Client: My target is a DUF4382 domain-containing protein from Bacteroidota: MRISNLFGLFVALLLVTGCDDNTEACDEGNKAVITIFNNSLCTPDVSVDGDEIASDMGILSLETVEVDAGNIDVEFDLAFISLCTAFDTSVTVACGDSVYIEFDGL

My starting design is a 74-residue minibinder: SLFMYFATKDFIKRFKREVRAKLKSASGETAETLRYILEELDKLQKELEEVESEEELEEVKQNVIALAEMFKAQ

Folding the sequences together gives this model.
Amino acid sequence: MRISNLFGLFVALLLVTGCDDNTEACDEGNKAVITIFNNSLCTPDVSVDGDEIASDMGILSLETVEVDAGNIDVEFDLAFISLCTAFDTSVTVACGDSVYIEFDGL
Amino acid sequence: SLFMYFATKDFIKRFKREVRAKLKSASGETAETLRYILEELDKLQKELEEVESEEELEEVKQNVIALAEMFKAQ
């Protein structure tokens, strides 16, 4: 593994930032973070609570969105289906949560 | 990042499986293209093991994406 220096720095930053981000999210209006990763050969349109946050979301790309805590609907719509399965999902998040959703629609 | 490194590594493995699956029923120019894609994925898989920087990782990732677009056209 040739990324040990980058790994060490990255891990340290995440731990510190995570604690601070949790406090700010609850102080600043009951917020959570959703991270969406396209781990597929497909390029879906992505909507969060009816708001399109990505159109033709790129292969191996990440999208991060801040949401109000509560029940959050995430929709993956496909313009091309032959190798892909569209789906919708719902997650319940509390303030300060960081939730990861992966689209792997093979 | 370590996240993107492992994600790319896993993606290549799954992508190779899809290429091999389609190759089973392919012939002619489609089969030739699928074999080319599989060979290039083998090379990128080995290159990924030697990546030492985010720039090198991004290059591997972009090459994988290009092959994925070629595969989708088959």

Where do they meet?

Consultant: The binder's first and third helices cover a largely hydrophobic site, including target Phe37, Leu60, Leu62 and Tyr100 on strands and Leu41, Ile59, Leu83 and Leu106 in loops. All structures and binding outcomes here are computed predictions, not measurements.

Client: The first step mutates binder Phe3 to Tyr and Glu54 to Lys. Phe3 rests against target Phe37, Leu62 and Tyr100; Glu54 has no steady contact. Does recognition improve?

Consultant: No, predicted recognition worsens, and the binder has no reliable placement. The added hydroxyl may suit that greasy patch poorly, though the charge reversal could also matter.

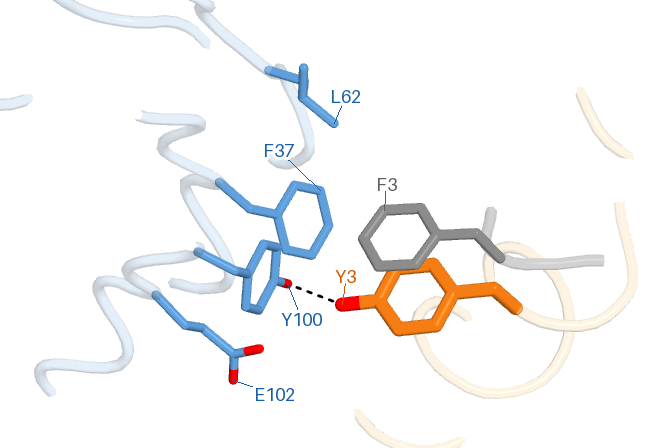
Phe3 to Tyr (old side chain gray, new orange), with target Phe37, Leu62 and Tyr100 in blue. In every panel, a dashed line is a polar contact in that particular model; a bond that most other predictions lack is treated as absent in the text.

Client: Next come Ser53 to Thr, in a loop without steady target contact, and Lys72 to Arg. Lys72 touches target Leu41 and hydrogen-bonds to its backbone. Is this variant worse?

Consultant: No, it's predicted to bind better and becomes the baseline for further mutations. Arg72 keeps the hydrogen bond, Thr53 stays off the target, and binder Glu18 now meets target Leu41. Arginine's broader hydrogen-bonding group may suit that loop.

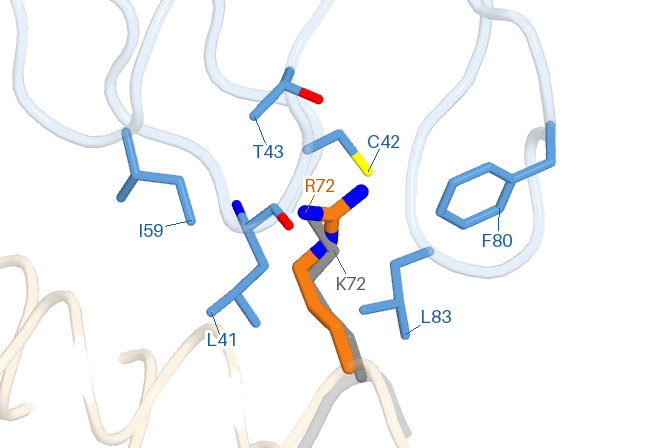
Lys72 to Arg beside target Leu41, Cys42 and Leu83.

Client: Ile65 to Val, with Arg72 back to Lys: good idea or bad? Ile65 contacts target Ile59 and Leu60, while Arg72 bonds to target Leu41.

Consultant: Bad idea; predicted binding drops. Val65 reaches only target Ile59, and binder Glu18 loses its contact, although Lys72 bonds to and touches target Leu41. Either thinner packing or losing arginine could be responsible.

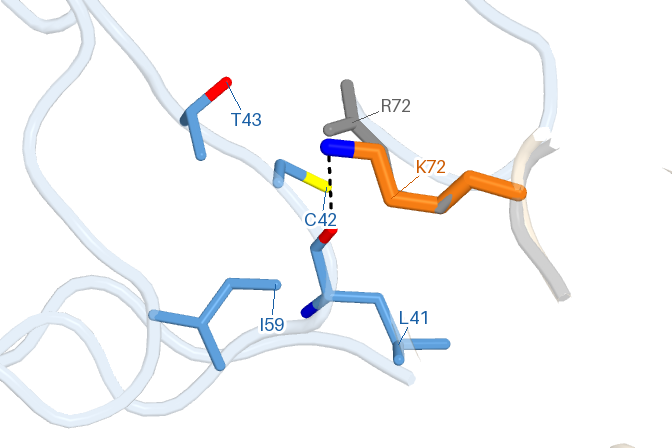
Arg72 to Lys, overlaid in the new pose near target Leu41 and Cys42.

Client: Do Glu18 to Ala, Lys24 to Ala and Ile65 to Val improve recognition? Glu18 touches target Leu41, Lys24 nothing steadily, and Ile65 target Ile59 and Leu60.

Consultant: Yes, modelled recognition improves, making this the baseline. Val65 keeps both partners, Ala18 only grazes target Leu41, and Ala24 stays clear. Binder Phe11 gains target Leu106, while binder Arg14 loses its bond to target Asn39's backbone. Valine seems acceptable, so the previous loss may reflect removing Arg72.

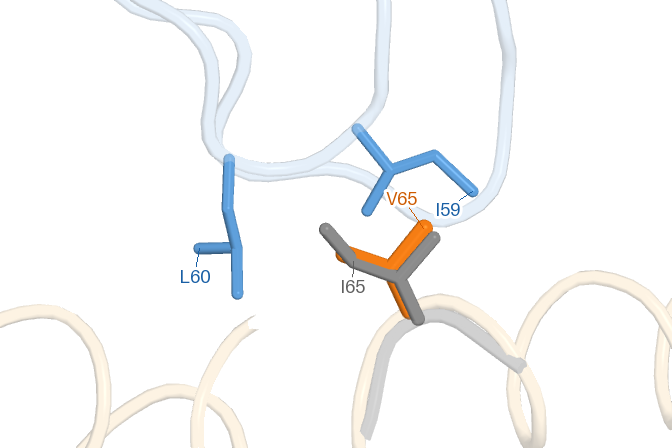
Ile65 to Val beside target Ile59 and Leu60.

Client: Is binding worse with Phe11 to Tyr and Val65 to Leu? Both old residues touch target Ile59 and Leu60; Phe11 also meets target Asn39, Ser40, Leu41 and Leu106.

Consultant: Yes, it's predicted to be far worse, with no dependable pose. Burying a hydroxyl may be costly, or leucine may crowd the shared patch.

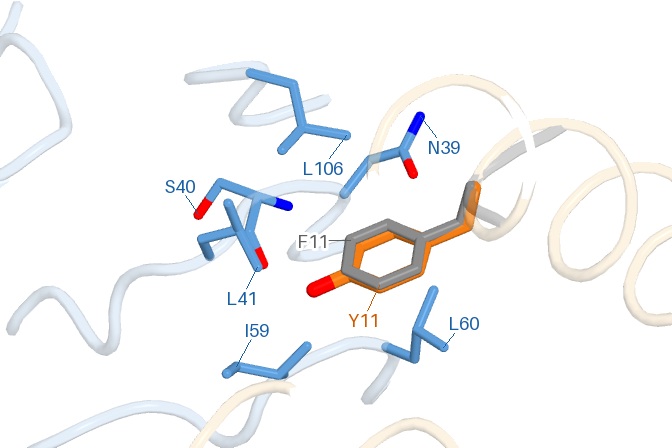
Phe11 to Tyr, overlaid on the earlier pose near target Leu41, Ile59 and Leu60.

Client: Phe15 to Leu and Lys46 to Arg: good idea or bad? Phe15 leans on target Leu41; Lys46, on the second helix, lacks steady contact.

Consultant: Good idea; predicted affinity rises, and this becomes the baseline. Leu15 meets target Leu106, whose backbone now bonds to binder Arg14. Binder Arg72 gains target Leu83, Phe11 leaves target Leu41, and Arg46 stays clear. The smaller leucine may let the first helix settle toward target Leu106.

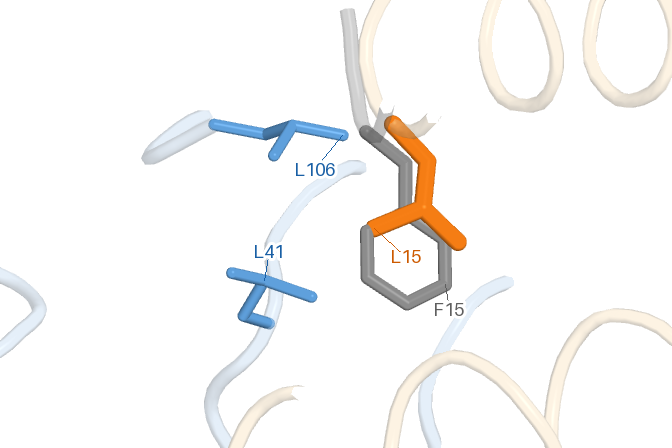
Phe15 to Leu with target Leu41 and Leu106.

Client: Do Phe3 to Leu, Phe11 to Leu and Ala18 to Arg improve recognition? Phe3 covers target Phe37, Leu62 and Tyr100; Phe11 covers target Ile59, Leu60 and Leu106, the last of which Ala18 grazes.

Consultant: No, predicted recognition worsens. The binder shifts: Leu3 keeps only target Phe37, and Leu11 meets target Leu41 and Leu60. Arg18 touches target Leu41 and bonds to Leu83's backbone, but binder Arg14 loses target Leu106. The leucines probably cannot replace the rings' broad surfaces.

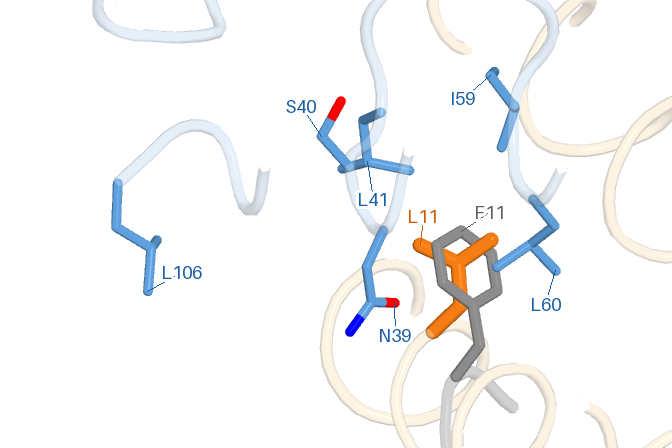
Phe11 to Leu among target Leu41, Leu60 and Leu106.

Client: Is Phe11 to Leu with Arg72 to Glu worse than the baseline? Phe11 has those same three partners; Arg72 holds target Leu41's backbone and touches Leu83.

Consultant: Yes, computed binding is worse. In a shifted pose, Leu11 contacts target Leu41, Ile59 and Leu60, while Glu72 merely brushes the loop. Glutamate's side chain cannot donate arginine's hydrogen bond, which likely contributes.

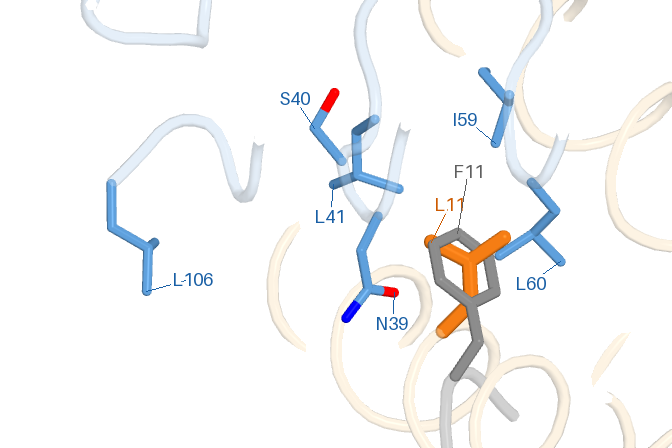
Phe11 to Leu near target Leu41, Ile59 and Leu60.

Client: Thr8 to Asp, Arg14 to His and Ala68 to Phe: good idea or bad? Arg14 bonds to target Asn39 and Leu106. Thr8 skims target Leu60, and Ala68 target Leu41 and Ile59.

Consultant: Bad idea; predicted binding drops sharply, leaving no trustworthy pose. Histidine may be too short, aspartate too polar or phenylalanine too bulky.

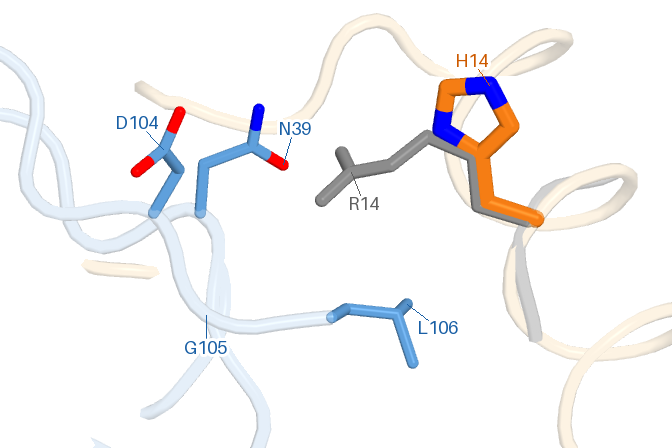
Arg14 to His, overlaid on the earlier pose near target Asn39 and Leu106.

Client: Do Leu15 to Gln and Val64 to Ala improve recognition? Leu15 rests on target Leu106; Val64 grazes target Leu60.

Consultant: No, modelled recognition is far worse. The pose moves, Gln15 only brushes target Leu41, and Ala64 loses contact. Target Leu106 also loses binder Phe11's packing and Arg14's hydrogen bond. Both mutations remove hydrophobic surface that may position the helices.

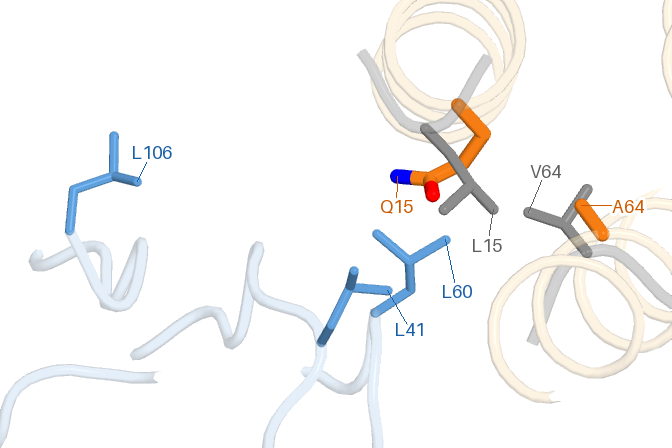
Leu15 to Gln and Val64 to Ala with target Leu41, Leu60 and Leu106.

Client: Is binding worse with Phe3 to Thr and Phe11 to Met? Those rings cover the patches around target Phe37 and Leu60, respectively.

Consultant: Yes, it's expected to be worse. Thr3 makes no steady contact, Met11 meets target Ser40, Leu41 and Leu60, and the shifted binder's Arg14 loses target Leu106. Threonine is probably too small to reach its patch.

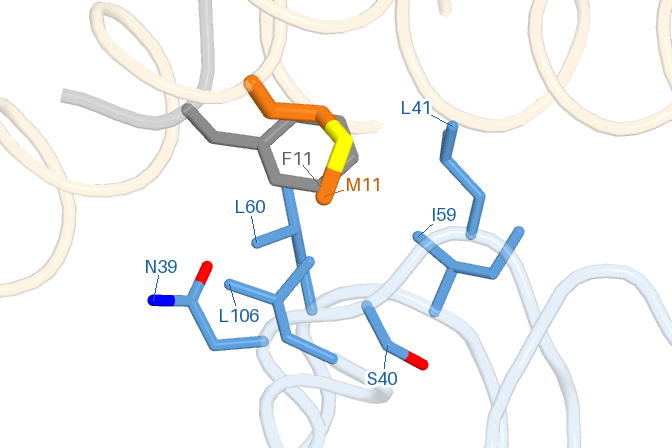
Phe11 to Met near target Ser40, Leu41 and Leu60.

Client: Phe11 to Tyr and Val65 to Leu, on the present baseline: good idea or bad? Both old residues still contact target Ile59 and Leu60, and Phe11 also target Leu106.

Consultant: Bad idea; predicted binding falls steeply, again without a reliable placement. The patch seems sensitive to polarity or shape, but the pairing hides which.

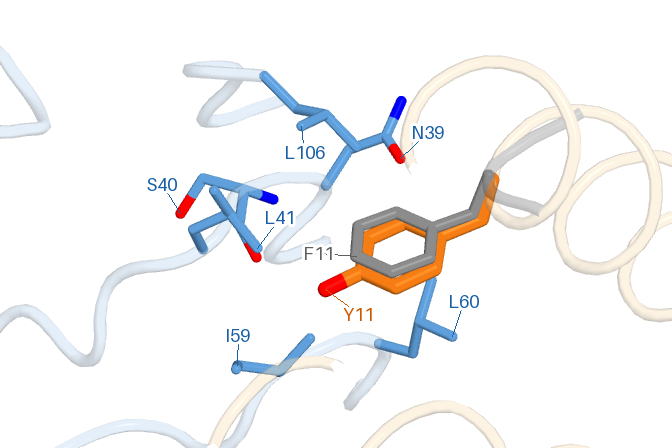
Phe11 to Tyr, overlaid on the earlier pose near target Ile59, Leu60 and Leu106.

Client: Do Phe11 to Asn, Leu15 to Glu and Arg72 to Ile improve recognition? Phe11 and Leu15 share target Leu106, and Arg72 engages target Leu41 and Leu83.

Consultant: No, predicted recognition worsens greatly. The binder shifts, Asn11 keeps only target Leu60, Glu15 meets target Leu41, and Ile72 makes just glancing contacts. Binder Arg14 trades both hydrogen bonds for one to target Asp104's backbone. Polar replacements likely suit these leucines poorly.

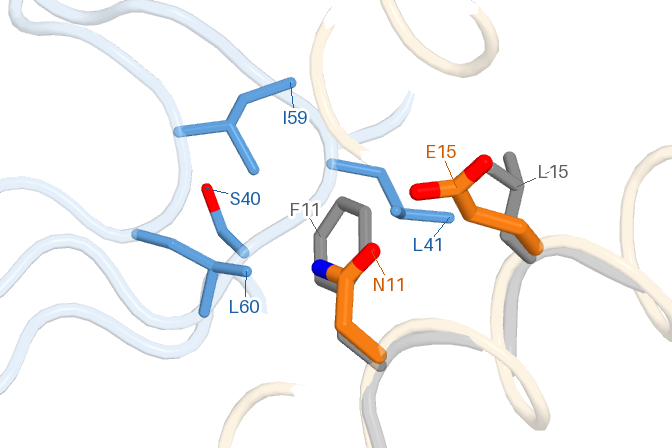
Phe11 to Asn and Leu15 to Glu, overlaid in the new pose near target Leu41 and Leu60.

Client: Is Ala18 to Pro with Lys61 to Arg worse? Ala18 skims target Leu106; Lys61 lies against target Leu60 and bonds to its backbone.

Consultant: No, predicted binding is comparable, so the baseline stays. Pro18 remains peripheral, and Arg61 keeps lysine's contacts while adding a bond to target Ile59's backbone. That bond may add little, or proline's strain on the helix may offset it.

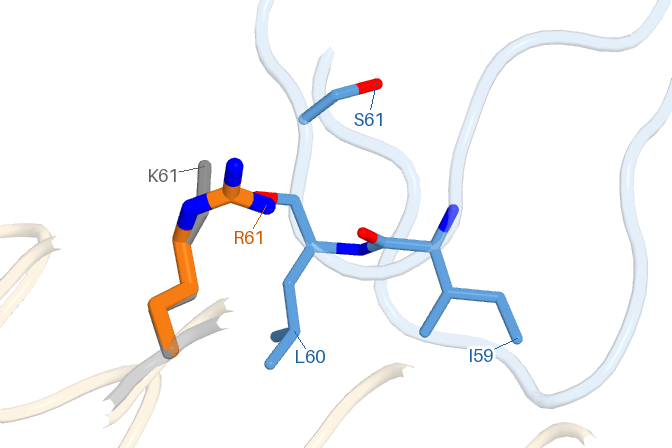
Lys61 to Arg, overlaid in the new pose near target Ile59 and Leu60.

Client: Lys61 to Val, Phe71 to Trp and Arg72 to Met: good idea or bad? Lys61 bonds to target Leu60; Phe71 touches target Leu41, and Arg72 bonds to it.

Consultant: Bad idea; computed binding drops sharply. In the shifted pose, Val61 touches target Leu60 and Trp71 target Leu41 and Leu83, but Met72 hardly engages. Both backbone bonds disappear, and hydrophobic contact apparently cannot compensate.

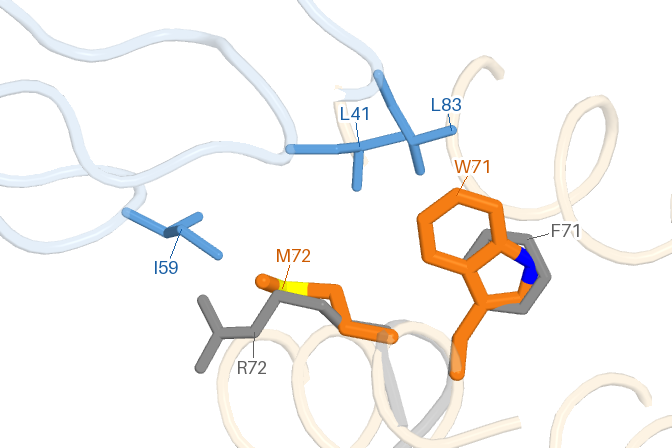
Arg72 to Met and Phe71 to Trp, overlaid in the new pose near target Leu41, Ile59 and Leu83.

Client: Do Phe11 to Trp and Lys61 to Glu improve recognition? Phe11 sits among target Ile59, Leu60 and Leu106; Lys61 holds target Leu60's backbone.

Consultant: No, predicted recognition is far worse, and no convincing pose emerges. Tryptophan may be oversized, and glutamate cannot replace lysine as a hydrogen-bond donor.

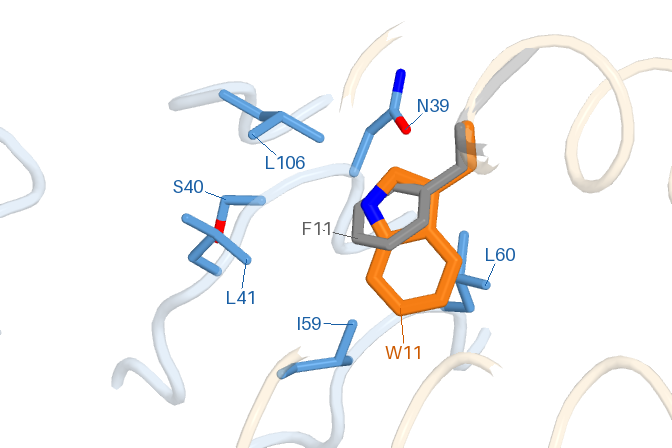
Phe11 to Trp, overlaid on the earlier pose near target Ile59, Leu60 and Leu106.

Client: Which design is best overall?

Consultant: The baseline carrying Leu15, Ala18, Ala24, Arg46, Thr53, Val65 and Arg72. It has a confidently modelled interface and is predicted to bind far better than the start: SLFMYFATKDFIKRLKRAVRAKLASASGETAETLRYILEELDKLQRELEEVETEEELEEVKQNVVALAEMFRAQ

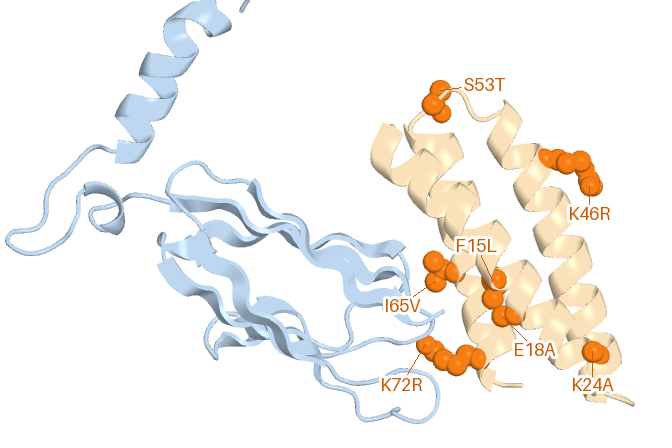
The final complex, target pale blue and binder pale orange, with side chains changed from the start as orange spheres.

Client: So what does this target want?

Consultant: The predictions favor hydrophobic packing flanked by hydrogen-bond donors. On the first helix, binder Phe3, Met4 and Ala7 cover target Phe37, Phe11 fits among target Ile59, Leu60 and Leu106, and Leu15 adds aliphatic contact with that last leucine. On the third, compact Val65 meets target Ile59 and Leu60, and aromatic Phe71 meets target Leu41.

Long, positive side chains supply the bonds: binder Arg14 to target Asn39 and Leu106's backbone, and binder Lys61 and Arg72 to the backbones of target Leu60 and Leu41, respectively.

Because the mutations come in groups, individual roles remain inferences. Still, the predictions favor keeping phenylalanine at binder positions 3 and 11, and avoiding polar residues at 15, a shorter side chain at 14, and acidic or purely hydrophobic ones at 61 and 72.